# Self-Study: Nanobody Side Chains Against an OmpA-Like Domain

The target is OmpA-like domain-containing protein, from Methylosinus.

Target sequence: MRADLSLCRRAIFAAVVIFSAPGVASAQDAVYFVEALAPHPLRSLSISSGQAADKQFVEELGERGAGHPLSISEAAKLDAIVAARRQGGFKTHFARNSATLRGKDLEVARQLGKALGDEKLAGGKFLIMGHTDARGSDEANQALSERRAEAVKHLLTTEFGVAPDRLITVGYGETHLENPKRPFAAENRRVQVVNLDAYAEN

Starting nanobody, the first parent, numbered straight along the chain as shown: QVQLVESGGGLVQPGGSLRLSCAASGFTFSSYLMNWYRQVPGQGLEWVTSIDTEGDTEYADSVKGRFTVSRDNPKSTVSLQMNSLKPEDTGVYYCMAKDTRNGGIKHWGQGTQVTVSS

The two are predicted to dock like this:
């Protein structure tokens, strides 16, 4: 029985690796999020004071509230923190100027909620980052990305009972396009989730 | 050394047309997302339109169907054709160049006045 579960996880993991291709949102289920966000087992053997300072920095950014854009130095520091951590994400289909989760976005956000209940992710702190395309002003996109990240947090706390202090939201507006050569393309509109307690490699 | 210079503003009656131009120098124009913004009296700075390096365009709802943005990379210019002008379009129009790859480094022009008045 355990061997059958292992084979299913490997097969699902392989399908998730192909997920970056355009297609069906089924590649972003709870298994995808657990595998993308789970800590590497060997990294849990040591405690780093740099890791605690990184979490405090991210928490302070989230507590500043909407409409407080990152400085150049703050954005660079956050980028370094994010790049070193386990992460996943999903393309969003928000209506223009809306932060309302519905349809496929709602289903994917619910899959994230299920994943955050998995024992491999228990006790972790997570950063939820909103991204827009480059349509509109920087100021409008900053505010919109913050509201979209908050919509995901709201669903996670209210439908899945995730403790609010486990979830930090930040908006990046259009400053981190997935495809900078196509600044209006749909792939730029996304939510990114980062496990602040899990490094990407050992 | 970077310069963006807008021109073509003026006084026009409602329903009229104007064509704005923005001449760029001192940076690699063809690599930048080009934008028009306006400062409308009694309102903050408002995004009007953008055109990317491949010529794809986006417009604010308030101007869609009336305004057309275009770019000429060999001449390092971006233009804004404004048709069916309304008093609400009155303001100072600014050209802005943004590098989408480097966190959005921006260069702003000095602006050109557009006045739509009967």
């Amino acid at each position: 029985m355990r061997a059958d579960l292992s084979l299913c996880r490997r097969a699902i993991f392989a399908a998730v690796v192909i997920f970056s291709a355009p297609g069906v949102a089924s590649a972003q289920d709870a298994v995808y999020f657990v595998e993308a966000l789970a800590p590497h087992p060997l990294r849990s053997l040591s405690i780093s004071s740099g890791q605690a300072a990184d979490k405090q920095f991210v928490e302070e950014l989230g507590e500043r509230g909407a409409g407080h854009p990152l400085s150049i130095s703050e954005a660079a520091k956050l980028d370094a923190i994010v790049a070193a951590r386990r992460q996943g994400g999903f393309k969003t289909h928000f209506a223009r100027n809306s932060a309302t989760l519905r349809g496929k976005d709602l289903e994917v956000a619910r899959q994230l909620g299920k994943a955050l209940g998995d024992e491999k992710l228990a006790g972790g702190k997570f950063l939820i980052m909103g991204h827009t395309d480059a349509r509109g002003s920087d100021e409008a996109n900053q505010a919109l990305s913050e509201r979209r990240a908050e919509a995901v947090k709201h669903l996670l706390t209210t439908e899945f009972g995730v403790a609010p202090d486990r979830l930090i939201t930040v908006g990046y507006g259009e400053t981190h396009l997935e495809n900078p050569k196509r600044p209006f393309a749909a792939e730029n509109r996304r939510v990114q989730v980062v496990n602040l307690d899990a490094y990407a490699e050992n | 050394q970077v310069q963006l210079v807008e021109s073509g503003g003026g006084l026009v009656q409602p329903g009229g047309s104007l064509r704005l131009s923005c001449a760029a120098s001192g940076f690699t124009f063809s690599s930048y997302l080009m934008n028009w913004y306006r400062q409308v009296p009694g309102q903050g700075l408002e995004w009007v339109t953008s055109i990317d390096t491949e010529g794809d365009t986006e417009y604010a709802d308030s101007v869609k169907g009336r305004f057309t943005v275009s770019r000429d990379n060999p001449k390092s210019t971006v233009s804004l054709q404004m048709n069916s002008l309304k008093p609400e379009d009155t303001g100072v129009y600014y050209c802005m160049a943004k590098d989408t790859r480097n966190g959005g480094i921006k260069h702003w022009g000095q602006g050109t006045q557009v006045t739509v008045s009967s």

Every structure, contact and binding effect described here is computed by a structural model rather than measured; the effects are likely, but none has been verified.

## D56E with T100L

Q: Characterise the binding outcome of D56E together with T100L, one replacement in CDR2 and one in CDR3 of the starting nanobody.

A: Unchanged binding, as predicted: the candidate ranks about level with the parent, which stays as it is. In the parent, the binder's D56 forms a salt bridge with the target's R182 and rests on F184. E56 keeps only the F184 contact. T100 packs against L177 and its side chain hydrogen-bonds to the backbone of P180; L100 gives up that bond but touches both L177 and P183. Added greasy contact may offset the lost polar ones, though the pair can't be separated.

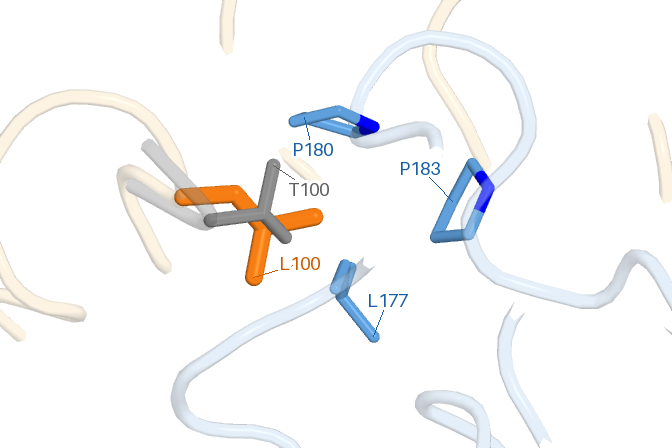
Close-up of T100L, with the old side chain in gray, the new one in orange and target residues L177, P180 and P183 in blue. Throughout, dashed lines are the polar contacts of just the one model drawn; only those that persist from model to model count as bonds in the text.

## T100I

Q: Is binding gained or reduced with T100I, a single CDR3 replacement in the same parent?

A: Neither; it's predicted to be about unchanged, and the parent is kept. T100 touches the target's L177 and hydrogen-bonds through its side chain to the backbone of P180. I100 has no polar group to make that bond, but it still packs on L177. A likely reading is that a larger hydrophobic side chain beside a leucine roughly pays for the missing hydrogen bond.

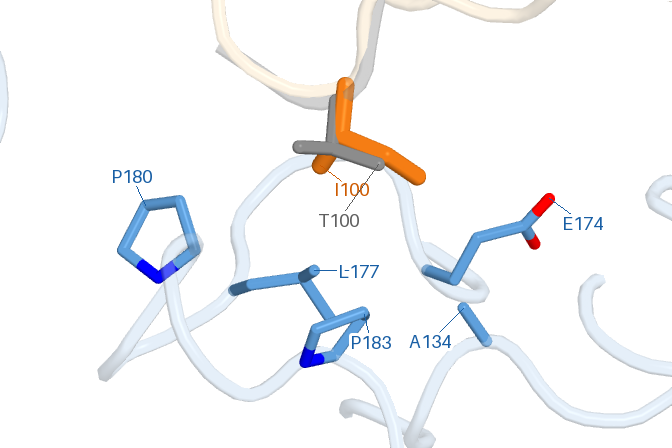
Close-up of T100I with target residues A134, E174, L177, P180 and P183.

## D52F

Q: How would binding to the target shift if the binder took on D52F, in CDR2?

A: It would probably weaken by a large margin, so the parent carries on unchanged. D52 is a compact, acidic residue that rests against the target's P183 and F184. With phenylalanine there, the model can't settle on how the candidate sits, so no replacement contacts can be read. Phenylalanine would seem a natural partner for a proline and another phenylalanine, but its bulk may be more than this spot can hold.

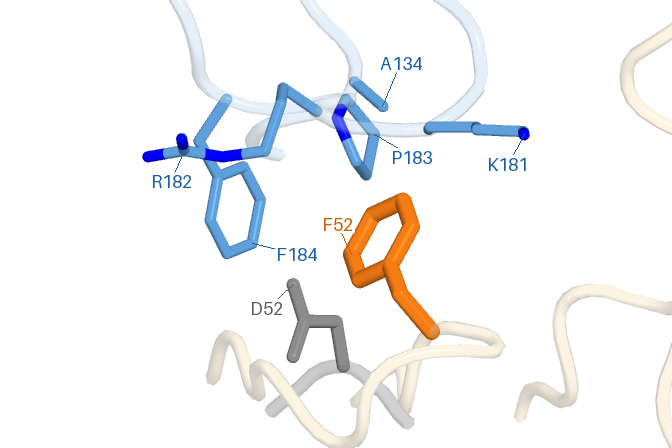
Close-up of D52F with target residues A134, K181, R182, P183 and F184.

## S50L with D52Y

Q: Characterise the binding outcome of S50L and D52Y, two CDR2 replacements made together in the parent.

A: Strongly impaired binding, by prediction; neither replacement is carried forward. In the parent, the binder's S50 touches F184, while D52 touches P183 and F184. Both new side chains are much larger, and the model offers no trustworthy placement for either. Crowding near F184 is a plausible cause, but this candidate can't show whether leucine, tyrosine or the two together are responsible.

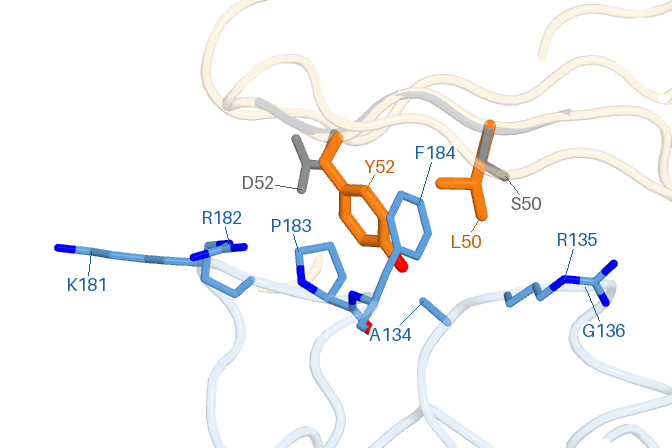
Close-up of S50L and D52Y, laid onto the earlier design's pose, with target residues A134, R135, G136, K181, R182, P183 and F184.

## L33R

Q: Is binding gained or reduced with L33R, a replacement in CDR1?

A: Reduced, and by a lot, according to the prediction; the parent keeps L33. That leucine packs on the target's F184, one hydrophobic side chain against another. Arginine is longer and carries a positive charge, and the model finds no reliable arrangement for it. The likely trouble is that a charged group is a poor substitute for a greasy one at this contact.

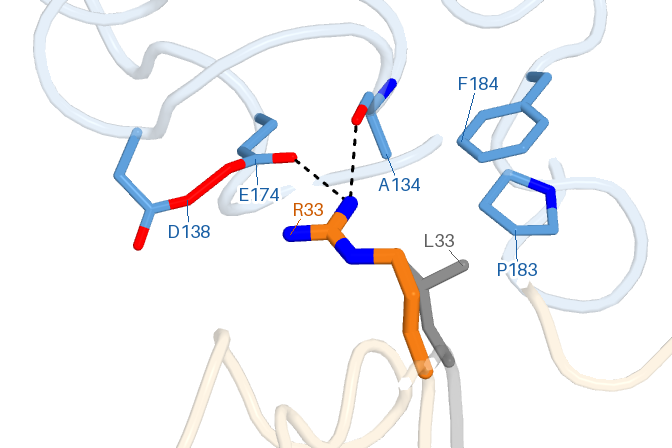
Close-up of L33R with target residues A134, D138, E174, P183 and F184.

## K98A

Q: How would binding to the target shift if the binder took on K98A, in CDR3?

A: It would likely weaken, plainly though not drastically, and the parent retains its lysine. K98 forms salt bridges with two acidic target residues, D138 and E174. A98 is short and uncharged, and it holds no lasting contact with the target. Losing a positive charge that faces two negative ones is probably what costs this candidate.

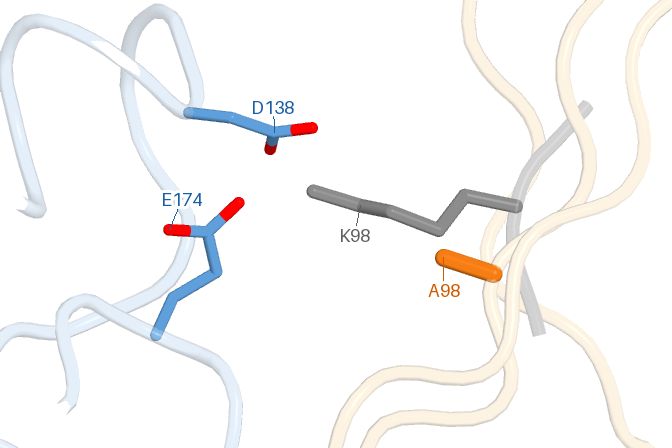
Close-up of K98A with target residues D138 and E174.

## D52P

Q: Characterise the binding outcome of D52P, again in CDR2 of the same parent.

A: Greatly impaired binding, as modelled, so D52 stays. P52 still touches the target's P183 but no longer F184. Elsewhere the binder's E54 gains a backbone-to-backbone hydrogen bond with K181 and packs on K181 and R182. Against that, framework residue Y37 loses S137, and W47 loses R135 and G136. Proline is rigid and uncharged, and it may disturb how the binder sits as a whole, since contacts far from position 52 change too.

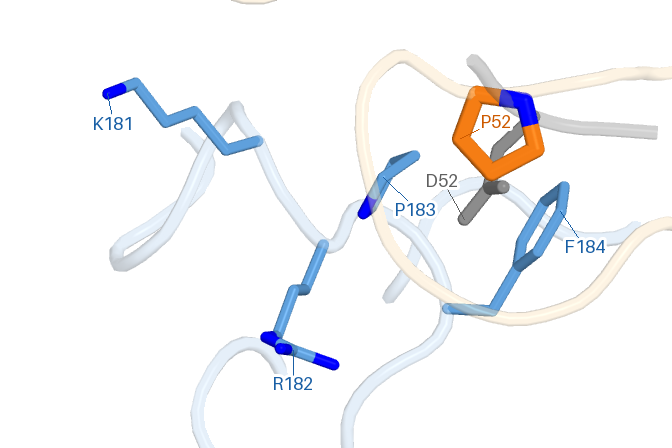
Close-up of D52P with target residues K181, R182, P183 and F184.

## D52E with R101P

Q: Is binding gained or reduced with D52E in CDR2 plus R101P in CDR3?

A: Reduced, the model predicts, by a clear but not extreme amount; the parent is unchanged. E52 keeps the contacts of D52 with P183 and F184. R101 only grazes the target's P180 and K181, and P101 only grazes P180. The binder's E54 gains R182 and E58 gains a salt bridge with R96, while Y37 loses S137, W47 loses R135 and S50 loses F184. The lost packing may outweigh the gains, but which replacement causes it is unresolved.

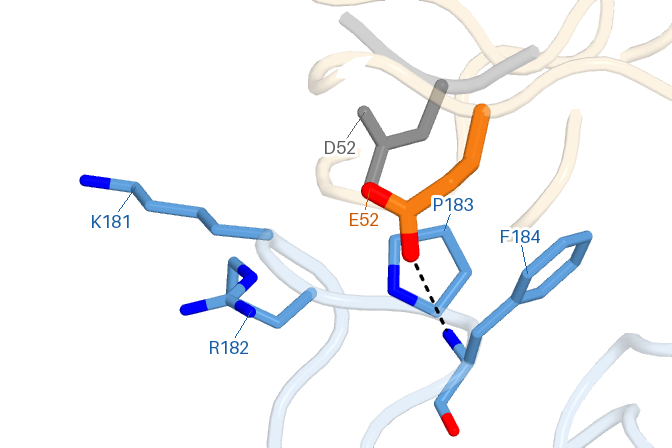
Close-up of D52E with target residues K181, R182, P183 and F184.

## D52P with Y59W

Q: How would binding to the target shift if the binder took on D52P and Y59W, both in CDR2?

A: It would probably weaken, a plain loss that leaves the parent in place. P52 here touches both P183 and F184, as D52 does. Y59 makes a hydrogen bond from its backbone to the target's R135; W59 settles into no contact at all. E54 gains K181 and R182, while Y37 loses S137 and W47 loses R135 and G136. The predicted drop is smaller than for D52P alone, yet adding the tryptophan doesn't restore the parent's level, and the contacts don't explain the difference fully.

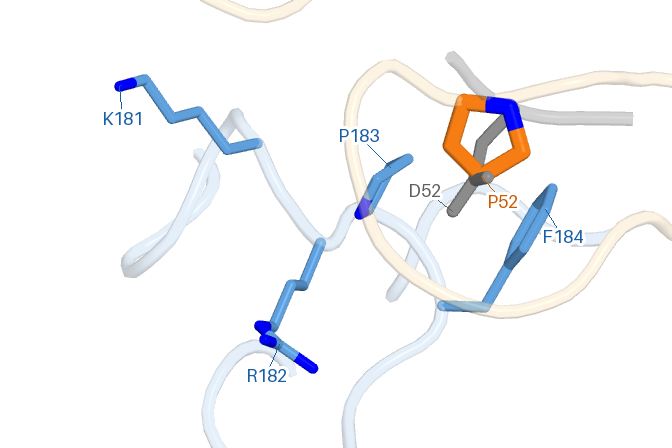
Close-up of D52P with target residues K181, R182, P183 and F184.

## S50Y with R101L

Q: Characterise the binding outcome of S50Y in CDR2 with R101L in CDR3.

A: Severely impaired binding, in the model's estimate, and the parent keeps both original residues. S50 is small and lies against the target's F184; R101 makes only a glancing contact with P180 and K181. Neither new side chain can be placed with confidence. Since S50 has the more substantial contact, a bulky tyrosine there is a reasonable suspect, but the pairing leaves the blame open.

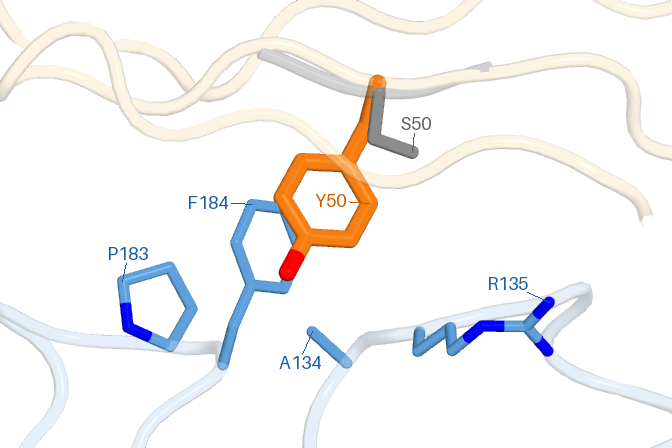
Close-up of S50Y, laid onto the earlier design's pose, with target residues A134, R135, P183 and F184.

## E58R

Q: Is binding gained or reduced with E58R, a CDR2 replacement that reverses a charge?

A: Gained, by prediction, and plainly so; this candidate becomes the new parent. E58 packs on the target's R135 and F184 and also forms a salt bridge with R135. R58 keeps both packing contacts but must give up the salt bridge, because arginine and R135 are both positive. On charge alone the change looks unfavourable, so the listed contacts don't explain the gain.

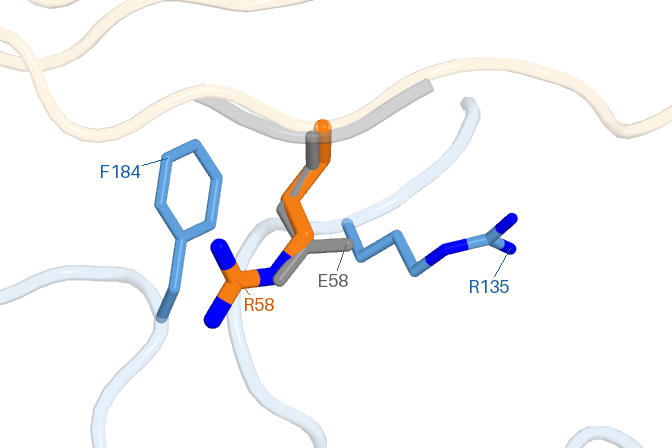
Close-up of E58R with target residues R135 and F184.

## R58Y

Q: How would binding to the target shift if the binder, now carrying R58, took on R58Y?

A: It would likely weaken by a wide margin, so R58 remains in the parent. R58 lies against the target's R135 and F184. Tyrosine could in principle stack on both, but the model gives no dependable position for it. Tyrosine lacks arginine's charge and its long, flexible chain, and either difference might matter here.

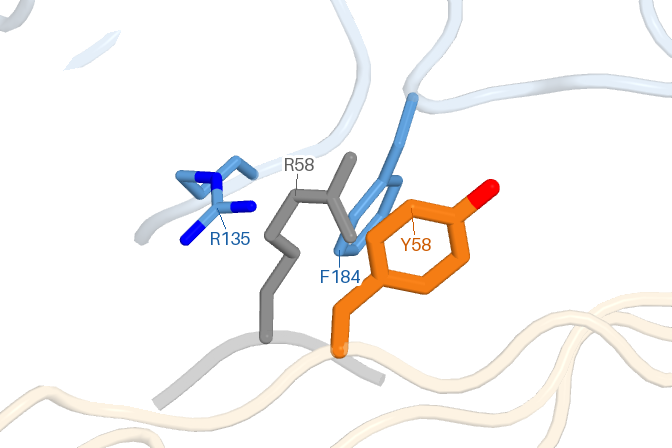
Close-up of R58Y with target residues R135 and F184.

## D56F

Q: Characterise the binding outcome of D56F, in CDR2 of the parent that carries R58.

A: Markedly impaired binding, as predicted, and D56 is retained. In this parent D56 packs on the target's F184, with no salt bridge to R182 listed. F56 has no well-defined placement, so its contacts are unknown. A large, uncharged ring in place of a small acid may not fit beside F184, even though two aromatic rings often pair well.

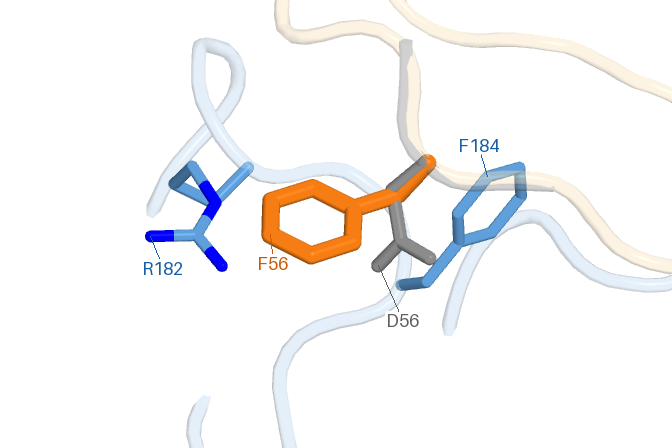
Close-up of D56F, laid onto the earlier design's pose, with target residues R182 and F184.

## R101Y with G103P

Q: Is binding gained or reduced with R101Y and G103P, two CDR3 replacements made together?

A: Gained, the model expects, by a plain step; the candidate becomes the parent, now with R58, Y101 and P103. R101 had only a slight brush with the target's P180, whereas Y101 packs on it properly. G103 had no lasting contact, and P103 packs on T175. The unchanged T100 also picks up P183. Aromatic rings commonly pack well on proline, which may help, but the two replacements were never tried apart, so the gain belongs to the pair.

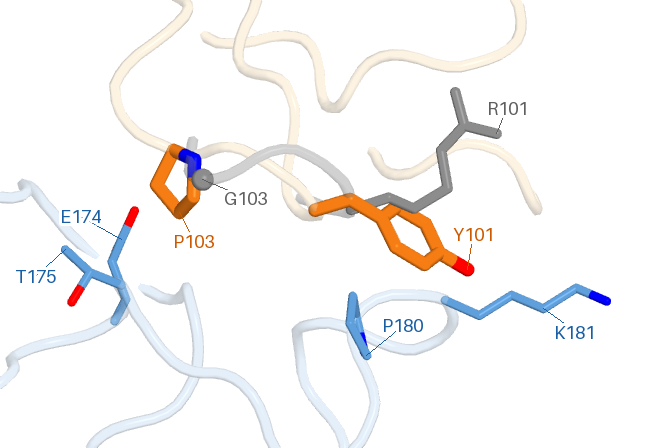
Close-up of R101Y and G103P with target residues E174, T175, P180 and K181.

## P103D with K106D

Q: How would binding to the target shift if the binder took on P103D and K106D, both in CDR3?

A: It would probably weaken severely, and the parent keeps P103 and K106. P103 packs on the target's T175, and K106 forms a salt bridge with D138. The model can't place either aspartate reliably. K106D would swap an attractive charge for one that repels D138, a likely source of trouble, though P103D may contribute as well.

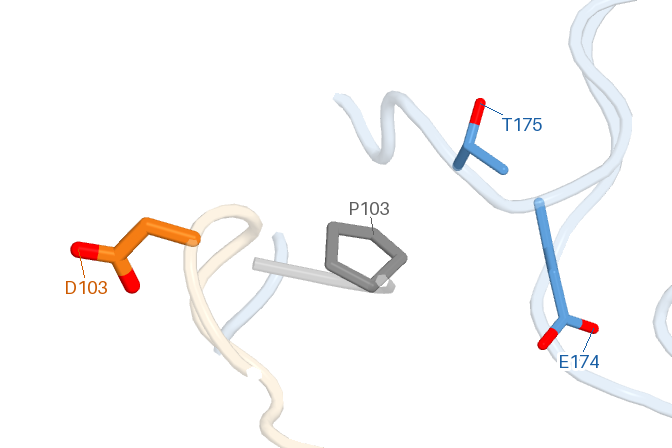
Close-up of P103D, laid onto the earlier design's pose, with target residues E174 and T175.

## R58Y beside Y101 and P103

Q: Characterise the binding outcome of R58Y when it is made in the parent that has Y101 and P103.

A: Heavily impaired binding once more, by prediction; R58 stays. As before, the parent's arginine packs on the target's R135 and F184, and the tyrosine gets no believable pose. The improved CDR3 doesn't make tyrosine acceptable, which suggests that the preference for arginine over tyrosine at 58 doesn't depend on residues 101 and 103.

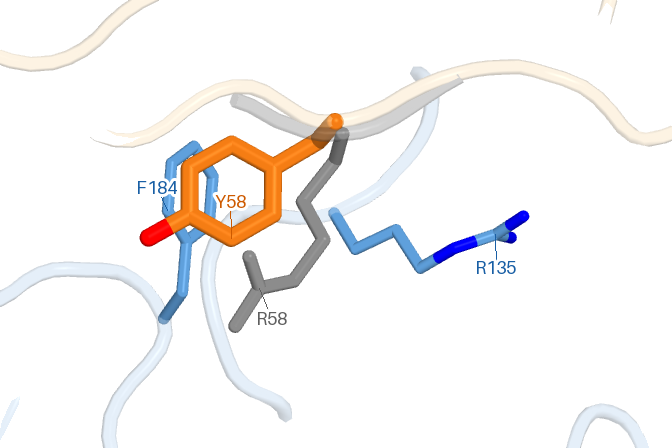
Close-up of R58Y, laid onto the earlier design's pose, with target residues R135 and F184.

## R58Y with Y59D

Q: Is binding gained or reduced with R58Y and Y59D, neighbouring CDR2 replacements?

A: Reduced, and very much so in the prediction; neither is carried forward. This time Y58 has visible contacts: it hydrogen-bonds to the target's R96 and packs on R96, R135 and F184. D59, however, loses the backbone hydrogen bond that Y59 makes to R135. W47 also loses its packing on R135, and D61 its salt bridge there. The new contacts at 58 evidently don't make up for the weakened hold on R135.

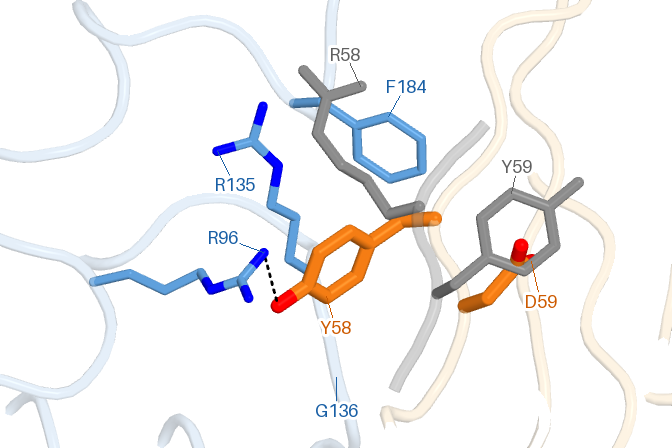
Close-up of R58Y and Y59D with target residues R96, R135, G136 and F184.

## The final design

The best candidate is the parent with E58R, R101Y and G103P, predicted to bind far better than the starting nanobody.

Final sequence: QVQLVESGGGLVQPGGSLRLSCAASGFTFSSYLMNWYRQVPGQGLEWVTSIDTEGDTRYADSVKGRFTVSRDNPKSTVSLQMNSLKPEDTGVYYCMAKDTYNPGIKHWGQGTQVTVSS

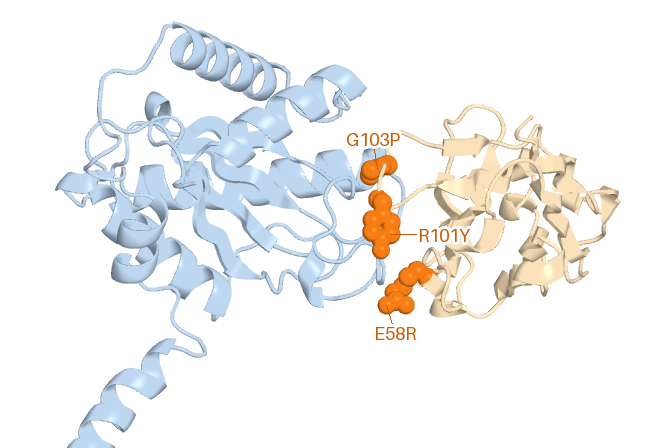
The whole final complex, with the target in pale blue, the binder in pale orange and the side chains that differ from the start as orange spheres.

## What this target wants from a binder

Q: Which binder positions carry the interface, and what should each one hold?

A: The predictions favor a close fit around the target's F184. L33 should stay hydrophobic, since arginine there is costly. D52 is best left alone: phenylalanine and proline each fail alone, and the pairs containing tyrosine, glutamate or proline also lose. Small S50 looks worth keeping, though both larger versions came with a second replacement. D56 tolerates glutamate, tested alongside T100L, but not phenylalanine.

At 58, arginine beats both glutamate and tyrosine, for reasons the contacts leave unclear. Nearby, the backbone of Y59 and the acid D61 hold R135, and D61 also pairs with R96. D61 was never varied, nor was K64, whose positive charge sits close to R96.

In CDR3, the target's D138 and E174 call for positive charge. K98 earns its place on its own evidence; K106 probably does too, though it was changed only together with P103. Position 100 accepts threonine or isoleucine, and apparently leucine. Y101 and P103 work as a pair, extending contact to P180 and T175.

What to avoid, then, is bulk pushed in around F184, acid facing D138, and the assumption that an aromatic side chain helps wherever the target shows a ring or a proline. Tyrosine at 101 is part of a gain; aromatics at 52, 56 and 58 accompany predicted losses.